Tuning a minibinder against pyrimidine/purine nucleoside phosphorylase

The binder covers a beta strand and the neighbouring sheet surface of pyrimidine/purine nucleoside phosphorylase from Pseudomonadota. The patch is largely hydrophobic, with a few polar and charged side chains and a run of backbone available for hydrogen bonding. Every structure and binding effect here is a computed best guess, not a measurement.

Target sequence: MPRWLKKTLGVILPTDKPLTFETHVSEKIEIISGKCFIKRDQSEETEVYHPGEFFTVPANSRFNMQSTEVVDYICHLE

Starting binder, 67 residues: PNIIRIIRVLRIYAQFLARVKGKKKVKYVKFTYDEEEGPEVEVEVEEEEEEEEEAEELLLLLLAAAA

Here is the predicted structure of the unmutated complex.
Amino acid sequence: MPRWLKKTLGVILPTDKPLTFETHVSEKIEIISGKCFIKRDQSEETEVYHPGEFFTVPANSRFNMQSTEVVDYICHLE
Amino acid sequence: PNIIRIIRVLRIYAQFLARVKGKKKVKYVKFTYDEEEGPEVEVEVEEEEEEEEEAEELLLLLLAAAA
Repeated sequence: MPRWLKKTLGVILPTDKPLTFETHVSEKIEIISGKCFIKRDQSEETEVYHPGEFFTVPANSRFNMQSTEVVDYICHLE
Repeated sequence: PNIIRIIRVLRIYAQFLARVKGKKKVKYVKFTYDEEEGPEVEVEVEEEEEEEEEAEELLLLLLAAAA
């Protein structure tokens, strides 16, 4: 049974290079403000998420996040 | 915790750091909490780990004062 007891509140600044994040546990990421671009490891596809949307990332994975504006998010960790 | 208030503090602090250290050097500011273990903070600055620790300590103090 997954438990979302740990939360991360983050603010990402716009950068000219994508930020790389690695996961140790499954994460659910909710976008609060700003538009962000996600590219998962082993994928050529770039995903776009807007405020109010969310996505999940499996444990032990890597993904890139980039934005052209300041992005606020809530991350729920399992 | 008041999530909206915390995000506002994080946003203000991140923008302040970008002004001080240079906009291209500050990547993100994060605040992590576990209802059982309590808060942790993380600040990512492109080139200096010592400055990351100092920035994290200051952010933690600011968040505690805002609580």

Below, target residues are always labelled as such, and all others belong to the binder. The binder's first strand pairs with the target, with K27, V29, F31 and Y33 making backbone hydrogen bonds to target L13, V11, L9 and K7, respectively. Its first helix lays I3, I6, I7 and L10 against target L9, while R11 forms a salt bridge with target D72. Each mutant is built on, and compared with, the best design so far, called the incumbent.

We begin with K30T, at a strand position where lysine rests against target T8. With this substitution, predicted binding improves, and the mutant becomes the incumbent. Threonine keeps that contact and also meets target G10. Its short, beta-branched side chain suits a strand, so it may steady the pairing while fitting closely against the target.

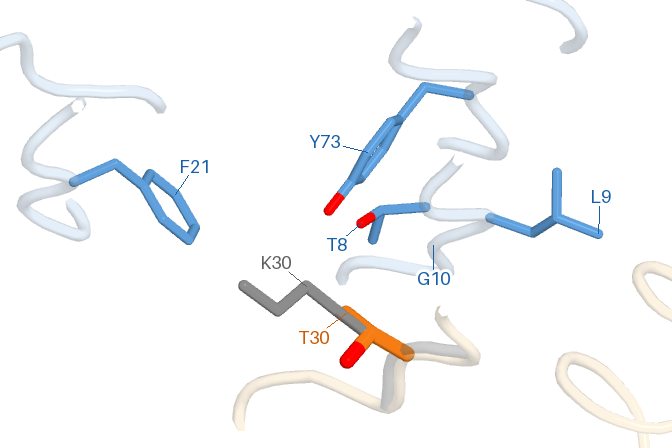
K30T beside target T8, L9, G10, F21 and Y73, with the old side chain gray, the new one orange and target residues blue. In every panel, a dashed line is a polar contact in that particular model; the discussion ignores those that don't recur across predictions.

A18K+F31V+E36F alters a helix alanine that grazes target L13, the phenylalanine paired with target L9, and a loop glutamate with no lasting target contact. The computed consequence for complex formation is a loss, so the incumbent stays. V31 keeps the backbone bond, but I7 loses its packing against target L9, and Y33 its packing against target K7 and L9. The ring at 31 may support those neighbours, although the three substitutions cannot be separated here.

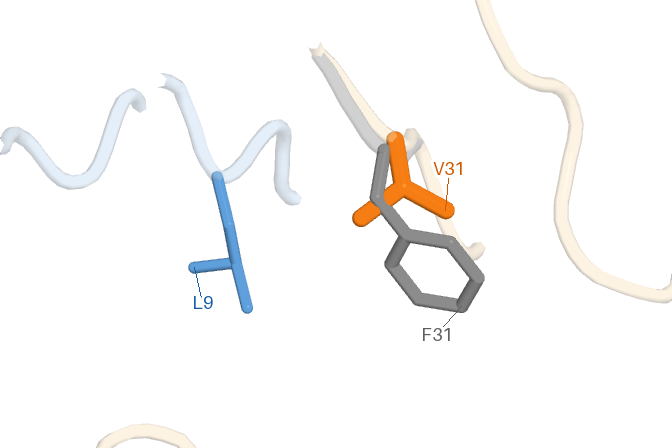
F31V next to target L9.

A18E changes only the alanine lying at the fringe of target L13. On evaluation, it hurts predicted binding and is dropped. Glutamate makes the same glancing contact, while farther along the helix I7 comes away from target L9. A charge may be unwelcome beside a leucine, but the local contacts do not explain that more distant change.

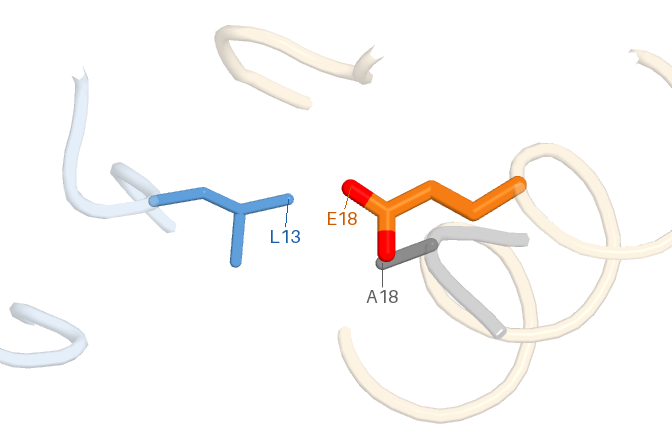
A18E next to target L13.

R11M+A18L+Y28Q involves both helix and strand. R11 lies against target V11 and V70 and pairs with target D72, A18 grazes target L13, and Y28 covers target I12 and F21. Modelled binding after these substitutions is far worse than the incumbent's, and no reliable bound arrangement emerges. Methionine cannot form the salt bridge and glutamine lacks the aromatic face, so either could be responsible, with a contribution from A18L also possible.

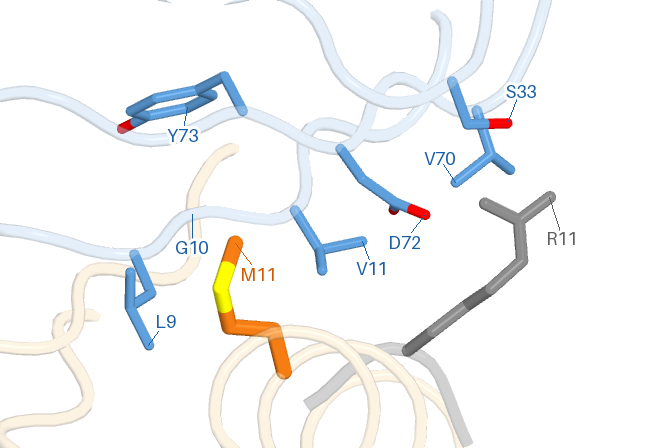
R11M laid onto the earlier design's pose, near target residues including V11, V70 and D72.

In I7L+T30A+F31Y, the outgoing isoleucine touches target L9 and D72, the threonine touches target T8 and G10, and the phenylalanine bonds to the backbone of target L9. This binder is predicted to be comparable to the incumbent, which stays. L7 retains only target L9, and A30 merely brushes its surroundings. Y31 adds packing against target L9, while A14 reaches target V11 and Y28 reaches target L19. Gains and losses may simply cancel.

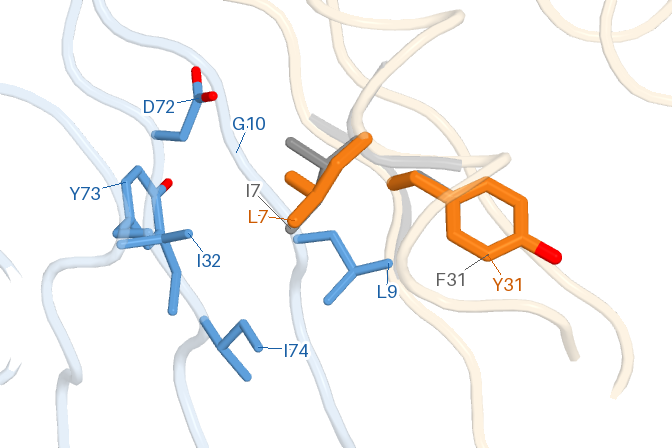
I7L+F31Y among target L9, G10, I32, D72, Y73 and I74.

F31K puts lysine in place of the phenylalanine paired with target L9. If it is introduced, the expected verdict is severe impairment, so it is discarded. The binder can no longer be placed on the target with confidence. Lysine has the same backbone groups, which points to the side chain: a flexible, charged group probably cannot replace a ring in this hydrophobic neighbourhood.

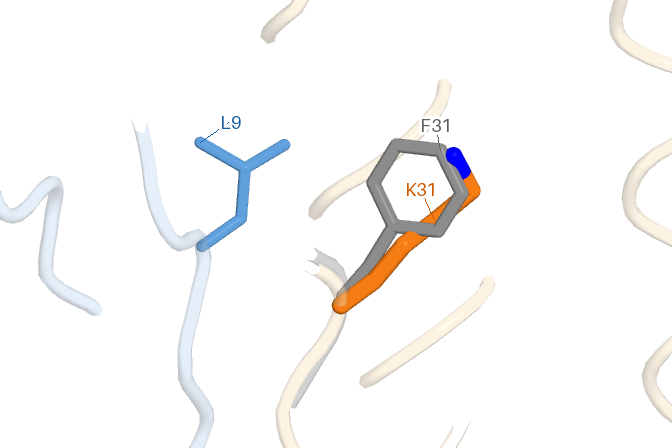
F31K next to target L9.

I6T+F31Y+Y33F changes residues surrounding target L9. I6 leans on it, F31 pairs with its backbone, and Y33 touches it while also packing and bonding with target K7. For this combination, predicted binding improves, and all three substitutions carry forward. T6 and F33 preserve their predecessors' contacts, and Y31 adds packing against target L9. I7 now reaches target I74, and R11 nestles against its salt-bridge partner, target D72. Helix and strand may be seating better together, but no single substitution can claim the gain.

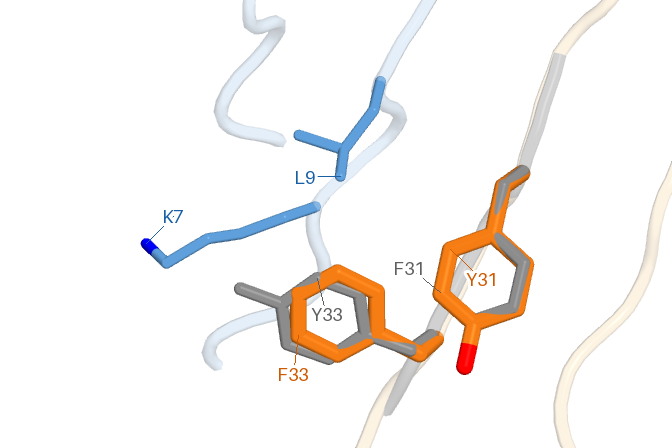
Y33F+F31Y beside target K7 and L9.

Q15L+K21L+E47D replaces a helix glutamine that skims target V70, plus a helix lysine and a loop glutamate that make no consistent target contact. Its modelled effect on complex formation is a gain, making this the new incumbent. L15 still only skims target V70, and the other two remain uninvolved, so the contacts offer no explanation. Leucine's liking for helices might help the binder's own fold.

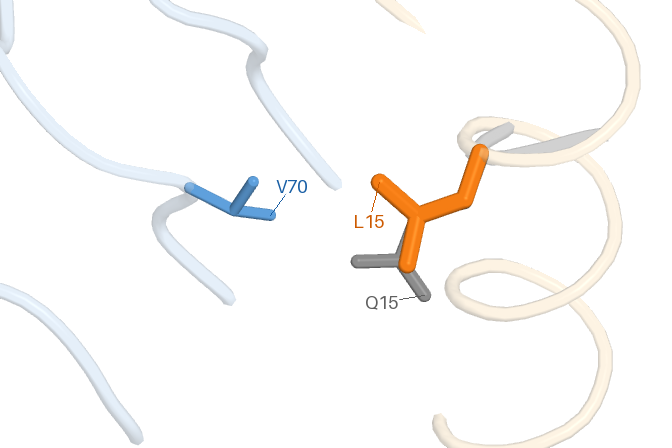
Q15L next to target V70.

L10V+L15A+E35Q shortens two helix leucines, the first resting on target L9 and the second grazing target V70, and neutralises a loop residue outside the interface. When assessed, it weakens predicted binding and is set aside. V10 touches target V11 instead, as A14 now does too, while A15 falls out of contact and I7 loses target I74. The smaller side chains may let the helix settle differently, and valine is also a poorer helix former.

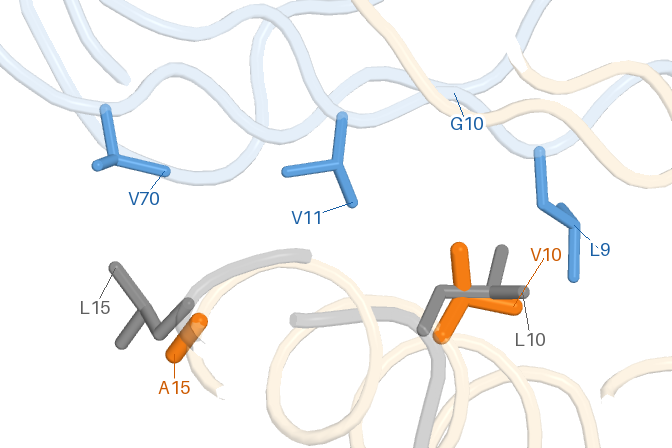
L10V+L15A near target L9, G10, V11 and V70.

V45L sits in the binder's second strand, where valine has no regular contact with the target. Computed binding after this substitution is better than the incumbent's, so it is kept. Leucine does not engage the target either, and T30 actually loses its contact with target G10. The interface does not account for the gain; better packing within the binder is one possibility.

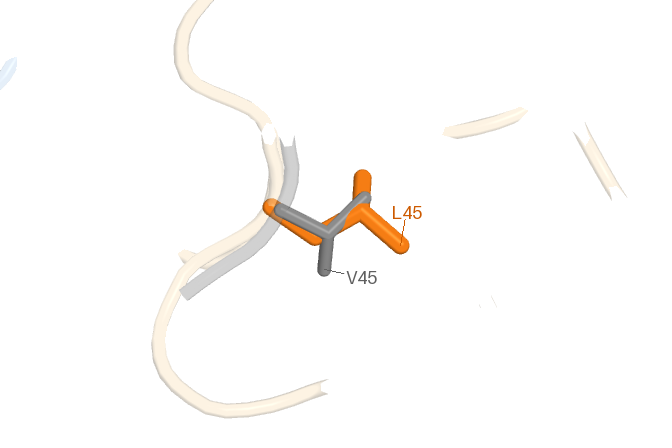
V45L, with no target residue close enough to be drawn.

R11A+V26I+V29L removes the arginine that spans target V11, V70 and D72. It also enlarges V26, a loop residue against target L13, and V29, which pairs with target V11. The resulting binder is predicted to be a far weaker hit than the incumbent, and its placement is uncertain. Losing the salt bridge and the arginine's long packing surface is a plausible cause, though crowding from the larger side chains could also matter.

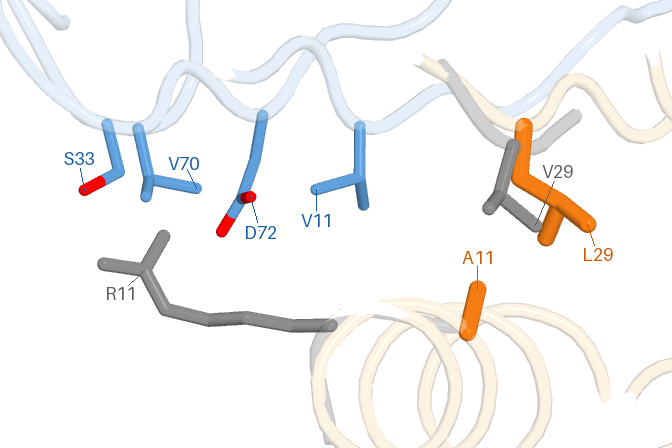
R11A+V29L laid onto the earlier design's pose, with target V11, S33, V70 and D72.

I3Y+R11T+V29F changes the same arginine and strand valine, along with the isoleucine that covers target L9 and I74. With these in place, the forecast is a large impairment, and the incumbent stands. There is no trustworthy complex to inspect. Threonine cannot supply the charge that target D72 pairs with, and two new rings may be too bulky, but their shares of the loss are unknown.

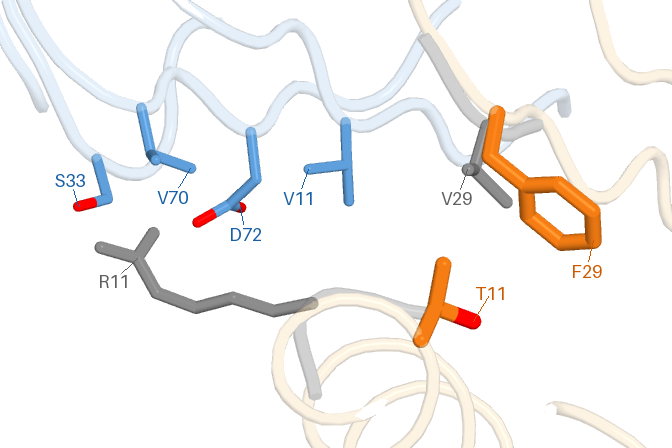
R11T+V29F near target V11, S33, V70 and D72.

A14K+Y31L+E35N replaces a helix alanine lightly touching target V11 and L13, the tyrosine that packs and bonds with target L9, and a loop glutamate off the interface. Here predicted binding suffers badly, and the mutant is rejected without a convincing docked structure. Lysine may force a long, charged chain into a tight hydrophobic space, while leucine at 31 gives up the ring. Either could disturb the fit.

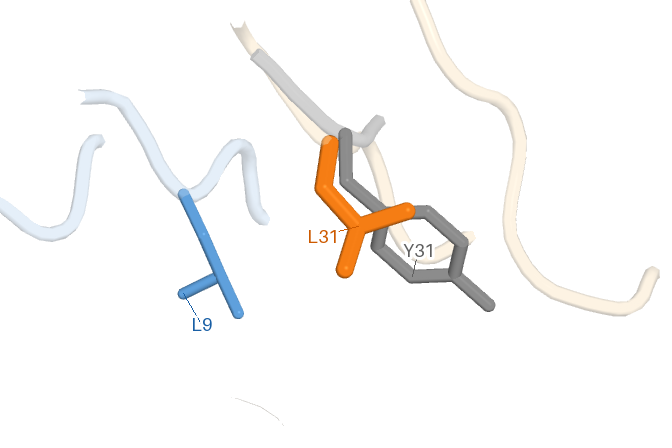
Y31L next to target L9.

L15I swaps the helix leucine at the edge of target V70 for its isomer. The expected consequence for complex formation is no real difference, so L15 stays. Isoleucine makes the same faint contact, suggesting that this peripheral position cares little about where the side chain branches.

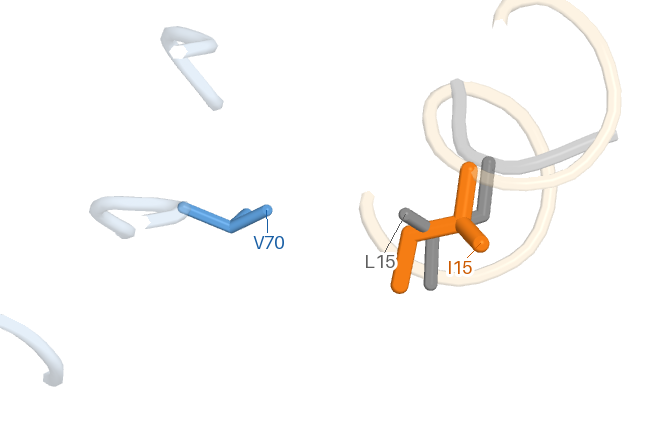
L15I next to target V70.

I3E+V29F+Y31R alters the isoleucine lying on target L9 and I74, the valine paired with target V11, and the tyrosine against target L9. Evaluated together, these substitutions greatly hurt modelled binding, and none is retained. No dependable binding geometry is found. Two new charges around a hydrophobic target residue are likely to be costly, and phenylalanine at 29 may add crowding.

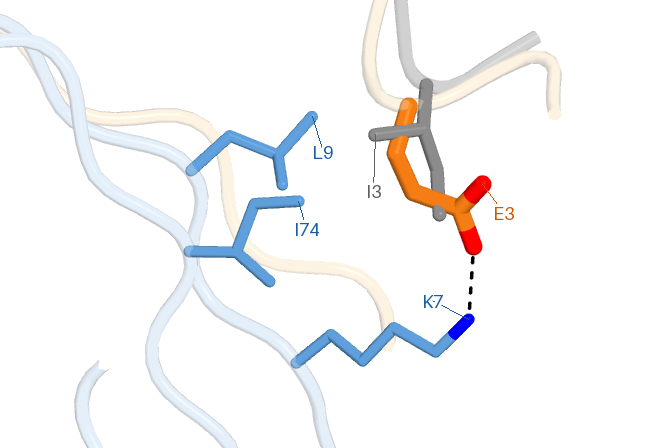
I3E near target K7, L9 and I74.

F33P acts at the end of the pairing strand, where phenylalanine bonds to the backbone of target K7 and lies against target K7 and L9. Predicted binding afterwards is far worse than the incumbent's, so F33 remains. Proline hardly reaches target K7, the backbone bond is gone, and D34 lets go of target K6. New contacts from A14 to target V11 and T30 to target G10 do not compensate. Proline lacks both a backbone NH and an aromatic ring, which probably undoes pairing and packing at once.

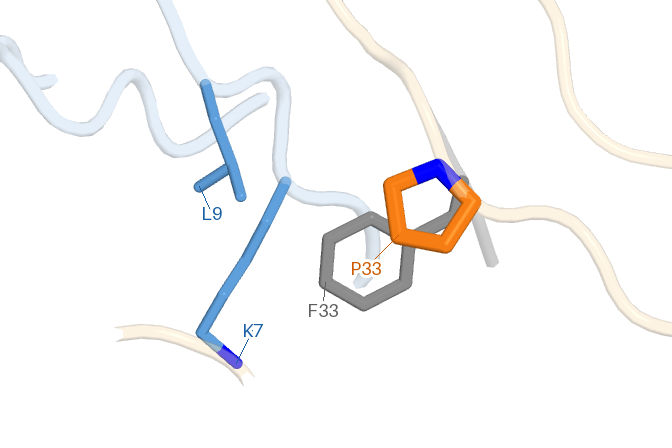
F33P beside target K7 and L9.

I7L+K24G+E48M changes the helix isoleucine touching target L9, D72 and I74, plus two loop residues without stable target contacts. This binder is computed to be a stronger hit than the incumbent and replaces it. L7 keeps target L9 and trades the other two contacts for target I32, while G24 and M48 stay off the interface. Leucine may suit this hydrophobic spot, or glycine may ease the loop. I7L also appeared in a mutant that made no difference, so it cannot be credited alone.

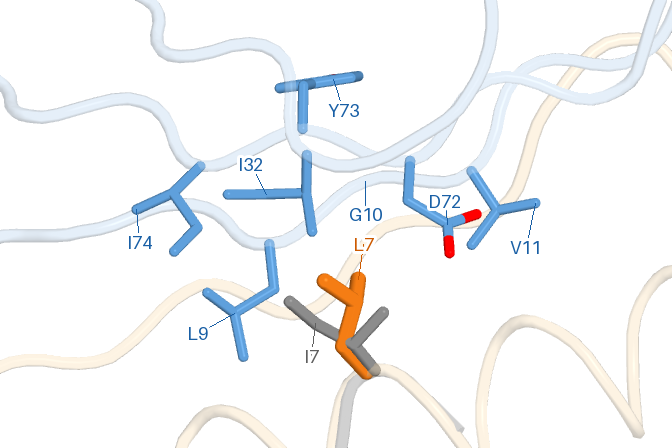
I7L among target residues including L9, I32, D72 and I74.

That mutant is the best design overall, with a confidently modelled interface and far better predicted binding than the start. It carries I6T+I7L+Q15L+K21L+K24G+K30T+F31Y+Y33F+V45L+E47D+E48M.

Final sequence: PNIIRTLRVLRIYALFLARVLGKGKVKYVTYTFDEEEGPEVEVELEDMEEEEEEAEELLLLLLAAAA

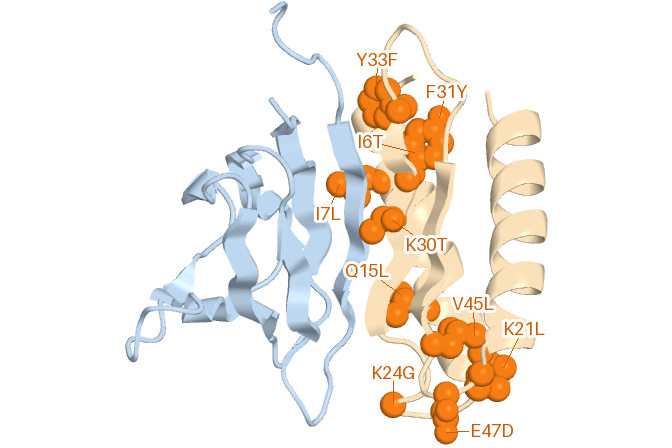
The whole final complex, with the target pale blue, the binder pale orange and side chains that differ from the start as orange spheres.

For this target, the predictions favor an unbroken pairing strand, with binder positions 27, 29, 31 and 33 bonded to target L13, V11, L9 and K7. They favor aromatic rings at 31 and 33, and threonine over lysine at 30. Y28 extends the hydrophobic cover to target I12 and F21. On the helix, the favored arrangement has aliphatic side chains at 3, 7 and 10 around target L9, with threonine acceptable at 6 and arginine at 11 facing target D72. Positions outside the interface also deserve attention, as leucine at 45 shows.

The clearest things to avoid, each predicted to be harmful on its own, are lysine at 31, proline at 33 and, less severely, glutamate at 18. Replacing R11, enlarging V29, or putting a charge at 3 or 14 also goes with large predicted losses, but those warnings come only from combined substitutions and are less certain.